Tuning a helical minibinder against a bacterial DUF4926 protein

The starting design is a 75-residue minibinder that lays its second and third helices across the strands of its target, a bacterial DUF4926 domain-containing protein. Every structure and every effect on binding described here comes from computational prediction rather than measurement.

Target sequence: MFALHQTVALTQDISEAGLQSGDLGAVVAIHDPETYEVEFVAASGRMQSLLTLSSASLRAIGDQDLIAVRSLAAYVESPPRG

Starting binder sequence: SEEALEEYKREMLGIMNEFIELYREYGGEAVRSEFVKEFSKRRNEFEAANGDPDLKRRAQEFALEVYEAFREAIQ

Co-folded model of the target and the binder:
Amino acid sequence: MFALHQTVALTQDISEAGLQSGDLGAVVAIHDPETYEVEFVAASGRMQSLLTLSSASLRAIGDQDLIAVRSLAAYVESPPRG
Amino acid sequence: SEEALEEYKREMLGIMNEFIELYREYGGEAVRSEFVKEFSKRRNEFEAANGDPDLKRRAQEFALEVYEAFREAIQ
Repeated sequence: MFALHQTVALTQDISEAGLQSGDLGAVVAIHDPETYEVEFVAASGRMQSLLTLSSASLRAIGDQDLIAVRSLAAYVESPPRG
Repeated sequence: SEEALEEYKREMLGIMNEFIELYREYGGEAVRSEFVKEFSKRRNEFEAANGDPDLKRRAQEFALEVYEAFREAIQ
């Protein structure tokens, strides 16, 4: 069970969203005890993805976790126009 | 269809504007959380009803724009 505003990590890749296992997101809504809306935001503050995800695709951050930076690409397309 | 996508966009903007007004009047995390639940359910319904990958991608991109606009408006 996750709470609103909790930081969570993906447990699997979501290639259509450009996301990988270990990517961090924040819970922004709870649809039901097993289903969450999670935002993934780049360091710039730009919204990368907003997805409805099963709790099976998520895990809480533990004391044994190191937080690492993952870059999307060296020439990542500019943020969405506008 | 393109008509379905345009209707979805209008509905998403309607949801956003309604919740911006609620947030300005009442404030609080509950309004923000309800907005996120409402608009994401509508996005999911559109995606479930429209299997065209291009339409789904465009719907998701628009949803991100709406979400960002909402966050900025209630900042």

From binder helix 2, E29 meets target H5, V36 rests on target V28, A29 and E37, and F39 lies against target L50. Further along, binder S40, R43 and N44 make polar contacts around target H31, E37 and T52. From binder helix 3, Q60, L64, Y67 and E68 line the target stretch from M47 to L50, while binder Y67 and R71 engage target E39. Each round makes replacements in the current lead, the best binder so far, which at first is this design.

Q: Round 1 makes F39V and R43Y, both in helix 2. How does the variant compare with the current lead?

A: It ranks far lower, and no reliable binding pose emerges. In the lead, binder F39 packs against target L50, while binder R43 forms a salt bridge with target E37 and hydrogen bonds to target T52 and the L50 backbone. Valine has less reach and tyrosine lacks the positive charge, so either could be responsible.

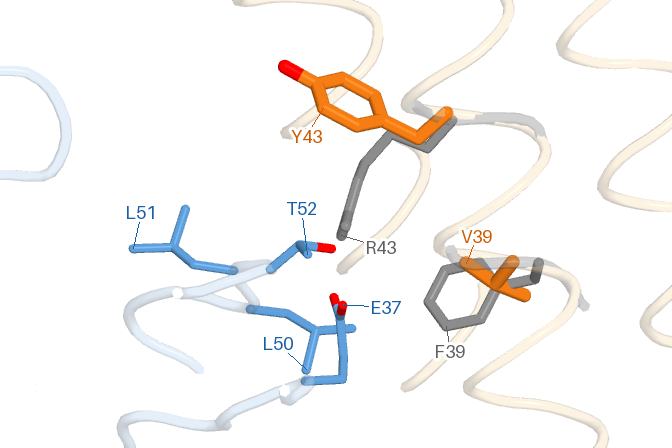
Binder R43Y and F39V, overlaid on the earlier pose near target E37, L50, L51 and T52, with old side chains gray, new ones orange and target residues blue. The close-ups each come from a single predicted structure, whose polar contacts are dashed; the text counts only contacts that most of the models share.

Q: Round 2 tries R43M alone. What happens?

A: The predicted loss is large, and the binder cannot be placed with confidence. Methionine is long and flexible like arginine, but it can neither pair with target E37 nor donate hydrogen bonds to target L50 and T52. The position appears to need arginine's charged tip as well as its length.

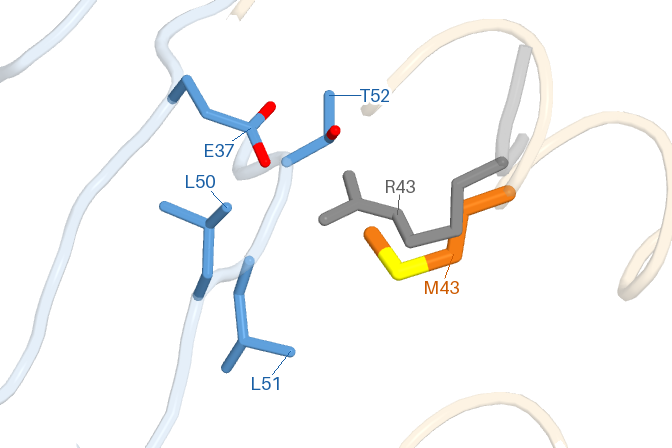
Binder R43M beside target E37, L50, L51 and T52.

Q: Round 3 combines R43A in helix 2 with Y67F in helix 3. Where does it rank?

A: Far lower, again without a dependable pose. Alanine cannot make any of the arginine's polar contacts, and phenylalanine lacks the hydroxyl through which binder Y67 bonds to target E39. Losing the arginine could be enough, so this says little about Y67F itself.

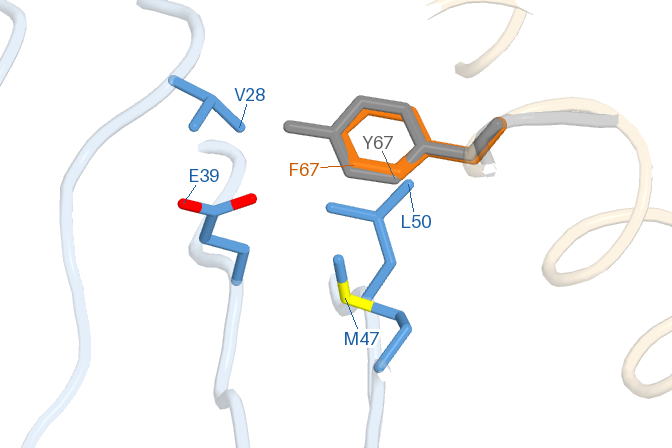
Binder Y67F, overlaid on the earlier pose near target V28, E39, M47 and L50.

Q: Round 4 replaces two glutamates, with E29S in helix 2 and E68L in helix 3. Is that a gain or a loss?

A: It is a predicted loss. Binder E29 hydrogen bonds to and packs against target H5, which the shorter serine only grazes. Binder E68 lies against target M47 and bonds to its backbone, whereas leucine finds no lasting contact. Both sites give something up, and this round alone cannot divide the cost.

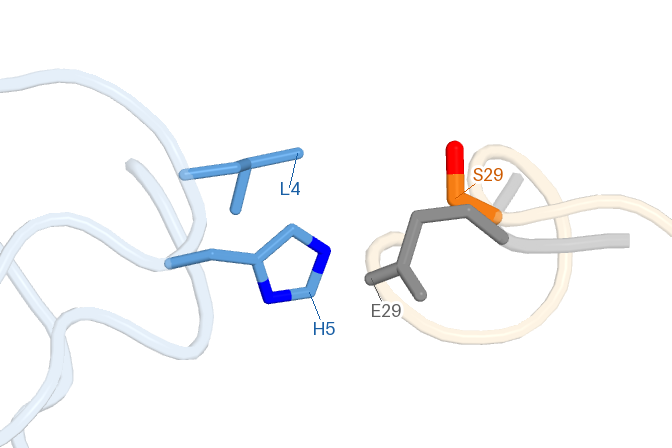
Binder E29S next to target L4 and H5.

Q: What does L64Y, in helix 3, do in round 5?

A: The design ranks far lower. Binder L64 nestles against target M47, S49 and L50, but tyrosine keeps only the M47 contact. Its larger, rigid ring probably fits poorly where the branched leucine sits, so added bulk ends up giving less packing.

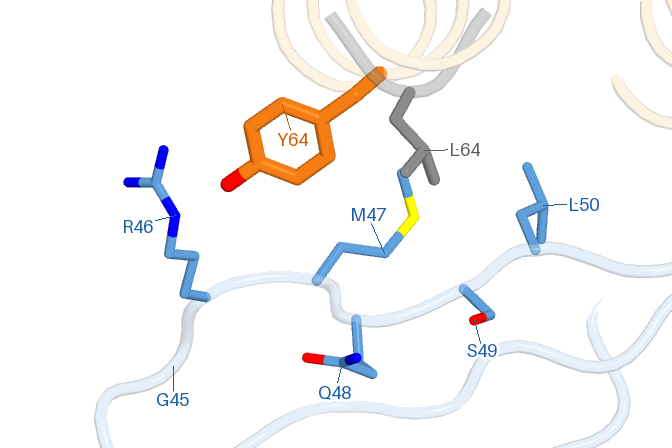
Binder L64Y along the target stretch from G45 to L50.

Q: Round 6 makes the opposite exchange one turn along helix 3, Y67L. How does it fare?

A: It ranks about level, and the current lead stays. Leucine gives up the hydrogen bond to target E39 but still packs against target M47 and L50, and binder S33 now rests against target L4. Nonpolar packing may be the main job of binder position 67, although the new contact could also be offsetting a loss.

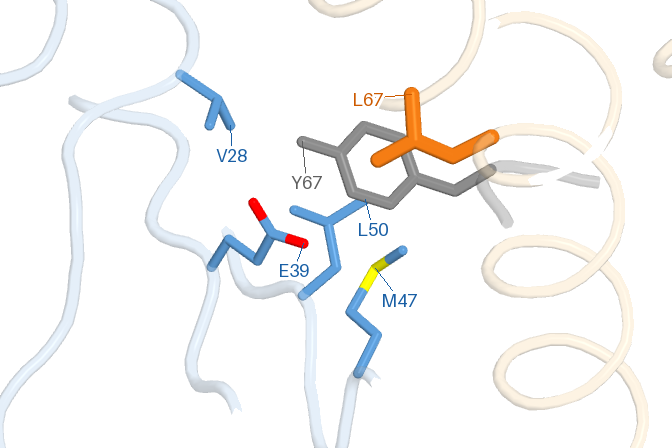
Binder Y67L among target V28, E39, M47 and L50.

Q: Round 7 pairs Q60L with Y67I, both in helix 3. What is the result?

A: A large predicted loss follows, with no trustworthy pose. Leucine cannot reproduce the hydrogen bond from binder Q60 to the backbone of target L50. Isoleucine cannot bond to target E39, and because it branches close to the backbone, it may pack differently from the leucine tolerated at binder position 67. The two effects cannot be separated here.

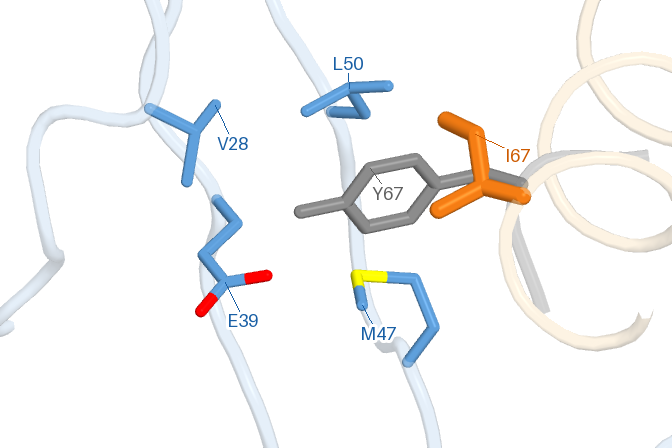
Binder Y67I, superimposed on the earlier pose with target V28, E39, M47 and L50.

Q: Round 8 returns to helix 2 with F39S. Which way does the ranking move?

A: The variant ranks lower. The ring of binder F39 reaches target L50, while the small, polar serine makes no consistent contact with the target. Covering that leucine with a sizeable nonpolar group seems to be worthwhile.

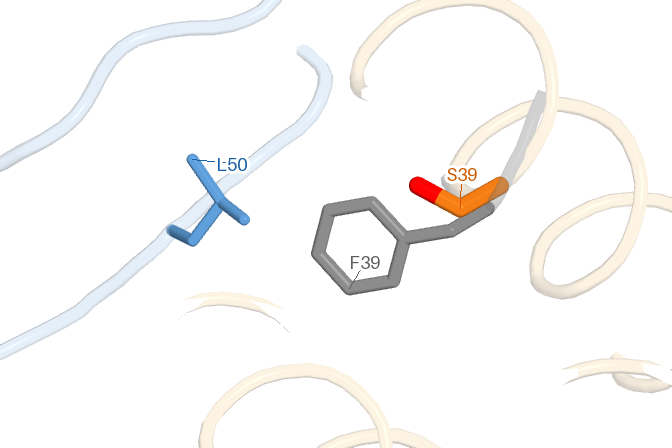
Binder F39S opposite target L50.

Q: Round 9 puts a polar side chain into helix 3 with L64Q. How does it compare?

A: It brings a predicted loss. Glutamine stays against target M47 but loses the leucine's packing with target S49 and L50, just as tyrosine does. Together the two replacements suggest that this spot suits a compact, nonpolar side chain.

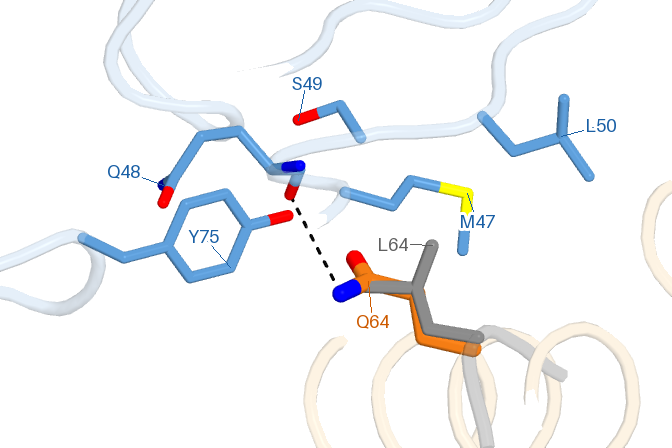
Binder L64Q with target M47, Q48, S49, L50 and Y75.

Q: Round 10 shortens an acidic side chain in helix 3 with E68D. What follows?

A: The ranking is essentially unchanged, so the replacement is not kept. Binder E68 packs against target M47 and bonds to its backbone, whereas aspartate only brushes it. The salt bridge between binder R71 and target E39 also disappears. These contacts apparently contribute little, at least while binder position 68 remains acidic.

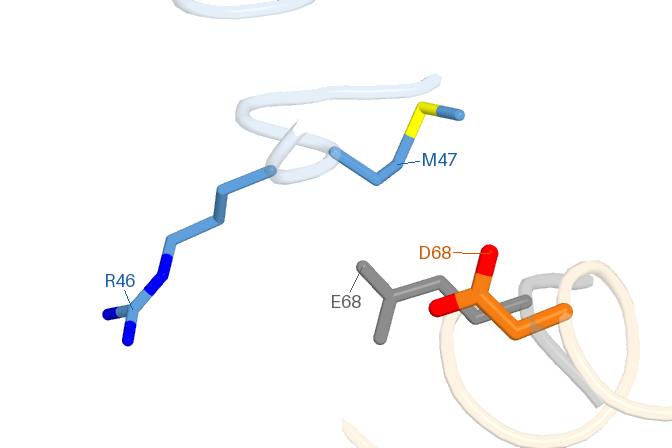
Binder E68D near target R46 and M47.

Q: Round 11 joins S33F in helix 2 to Y67I in helix 3. Where does the pair land?

A: It ranks far lower, and its placement on the target is uncertain. Binder S33 only skims target L4, V28 and A29, and a phenyl ring there could crowd them. Isoleucine may also disturb the packing that binder Y67 makes with target M47 and L50. Y67I has now appeared in two large predicted losses, but with a second replacement each time, so its role is unproven.

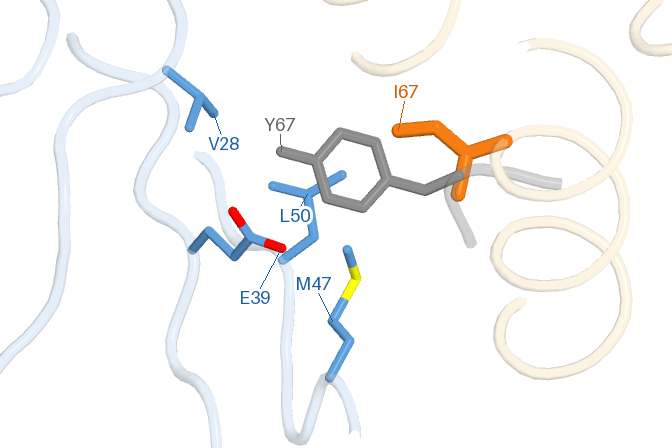
Binder Y67I facing target V28, E39, M47 and L50.

Q: Round 12 tests E29S by itself. How does it rank?

A: About the same as the current lead, which remains in place. Serine loses the hydrogen bond and most of the contact with target H5, and binder L64 slips off target L50, with no clear cost. This points to E68L, or to the combination, as the likely source of the loss in round 4.

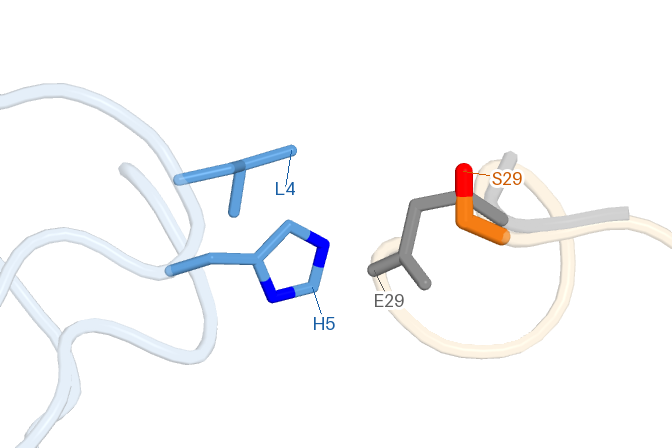
Binder E29S with target L4 and H5.

Q: Round 13 makes G14E in helix 1 and E47K in helix 2. What is the effect?

A: The design ranks higher and becomes the current lead, carrying both replacements forward. Neither position has a persistent contact with the target before or after, so the contacts do not explain the gain. Glutamate favors a helix more than glycine does, and the lysine alters the binder's surface charge, but these are only possible reasons, and neither replacement can be credited alone.

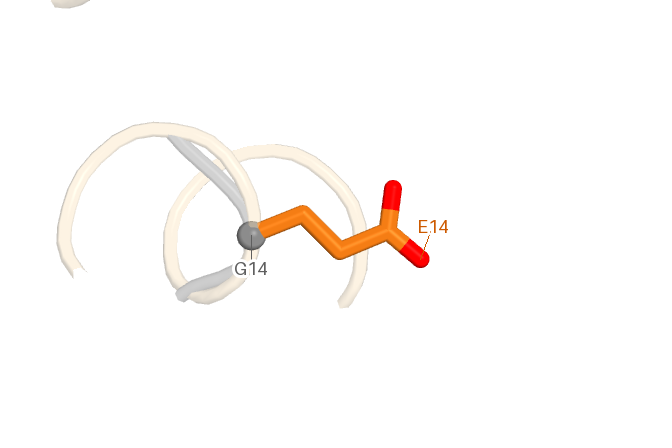
Binder G14E, with no target residue near enough to be shown.

Q: Round 14 introduces S33E in helix 2. How does it compare with the new lead?

A: It is a predicted gain, and S33E joins the current lead. Where serine hardly reaches the target, glutamate packs against target L4 and A29 and hydrogen bonds to the backbone of target I30. Binder R32 and K37 also gain hydrogen bonds, to the backbones of target V28 and I30 respectively. A plausible reading is that this strand offers free backbone groups, and the longer polar side chain helps its neighbors reach them too.

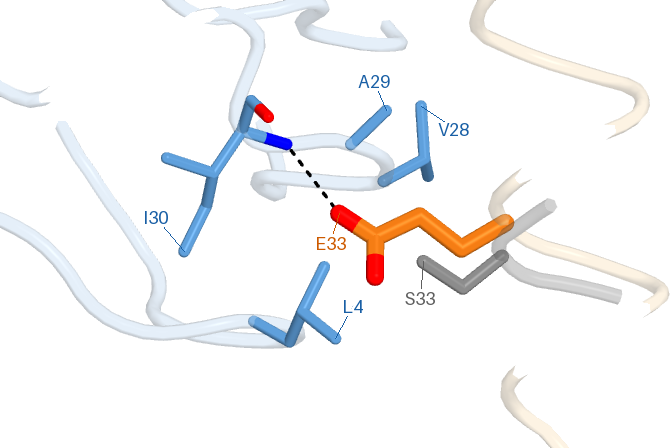
Binder S33E against target L4, V28, A29 and I30.

Q: Round 15 changes the same position with E33F. What happens to the ranking?

A: The variant ranks far lower, so E33 stays. Phenylalanine packs against target L4 and V28 instead of L4 and A29, and it cannot bond to the target I30 backbone. The backbone bonds from binder R32 and K37 vanish as well. Nonpolar contact seems a poor substitute for this polar network.

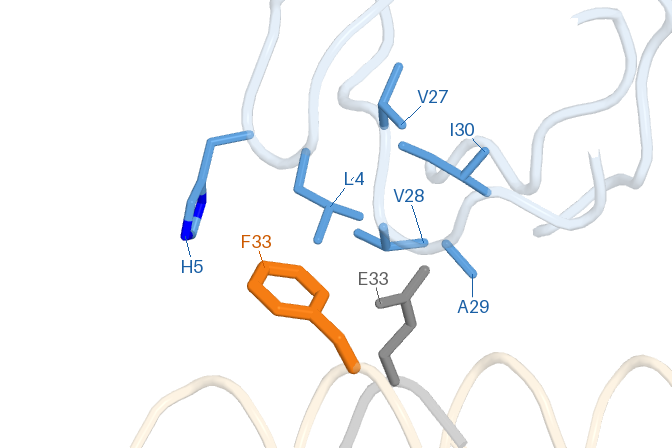
Binder E33F near target L4, H5 and V27 through I30.

Q: Round 16 couples S40A in helix 2 with F70Y in helix 3. How does the design do?

A: It holds roughly even, and neither replacement is adopted. In the current lead, binder S40 rests against target E37, while alanine makes only glancing contact with target H31, E37 and T52. Binder position 70 has no stable target contact with either ring. Both sites appear to tolerate these modest changes.

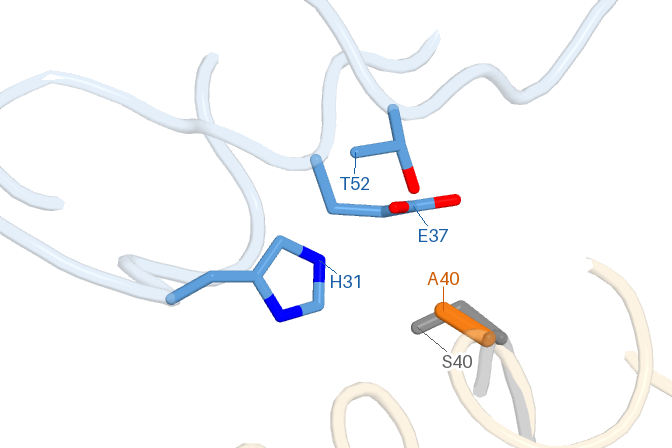
Binder S40A beside target H31, E37 and T52.

Q: Round 17 makes V36A and R43V in helix 2. What is the outcome?

A: The predicted loss is large, with no convincing pose, and the current lead stands. Binder V36 packs against target V28, A29 and E37, which alanine would cover less well. Valine at binder position 43 cannot supply the salt bridge or hydrogen bonds of arginine. That alone could account for the result, leaving the cost of V36A unknown.

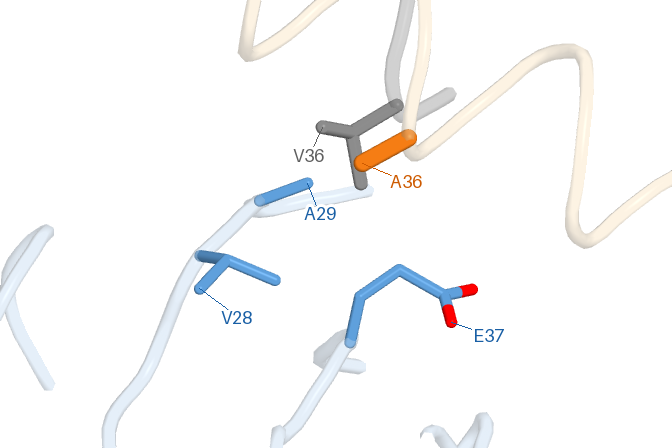
Binder V36A with target V28, A29 and E37.

The best design overall is the lead from round 14, which carries G14E, S33E and E47K. It ranks far higher than the starting design, and its interface is predicted with confidence.

Final binder sequence: SEEALEEYKREMLEIMNEFIELYREYGGEAVREEFVKEFSKRRNEFKAANGDPDLKRRAQEFALEVYEAFREAIQ

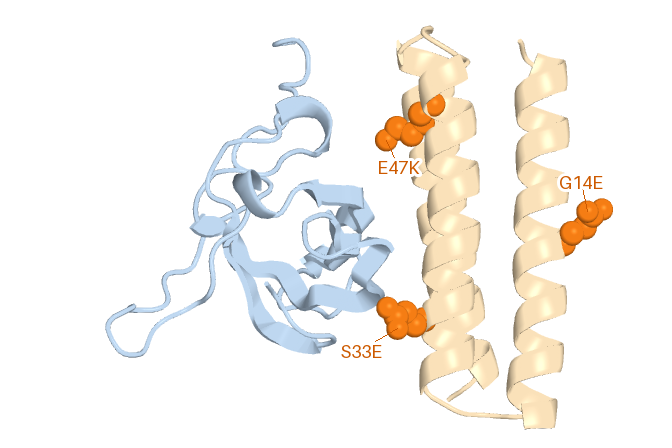
The whole final complex, with the target pale blue, the binder pale orange and the side chains that differ from the start as orange spheres.

Against this target, the predictions favor polar side chains that reach the strand backbones, with well-fitted nonpolar packing between them. Binder position 43 wants arginine, which links target E37, T52 and the L50 backbone, and every variant lacking it ranks far lower. Binder position 33 does best with glutamate, which joins R32 and K37 in bonding to the target backbone at V28 and I30. Around target M47 and L50, the favored binder residues are a large nonpolar F39, a compact L64, and either tyrosine or leucine at 67. Binder V36 and Q60 are sensible to keep, though neither is tested alone, and E14 and K47 are favored as a pair away from the interface.

The predictions leave some freedom at binder positions 29, 40 and 70, and allow aspartate at 68. The replacements to avoid are those that remove R43, put phenylalanine at 33, shrink F39 to serine, or trade L64 for a bulky or polar side chain. Y67I and E68L also deserve caution, although the evidence against them comes only from paired replacements.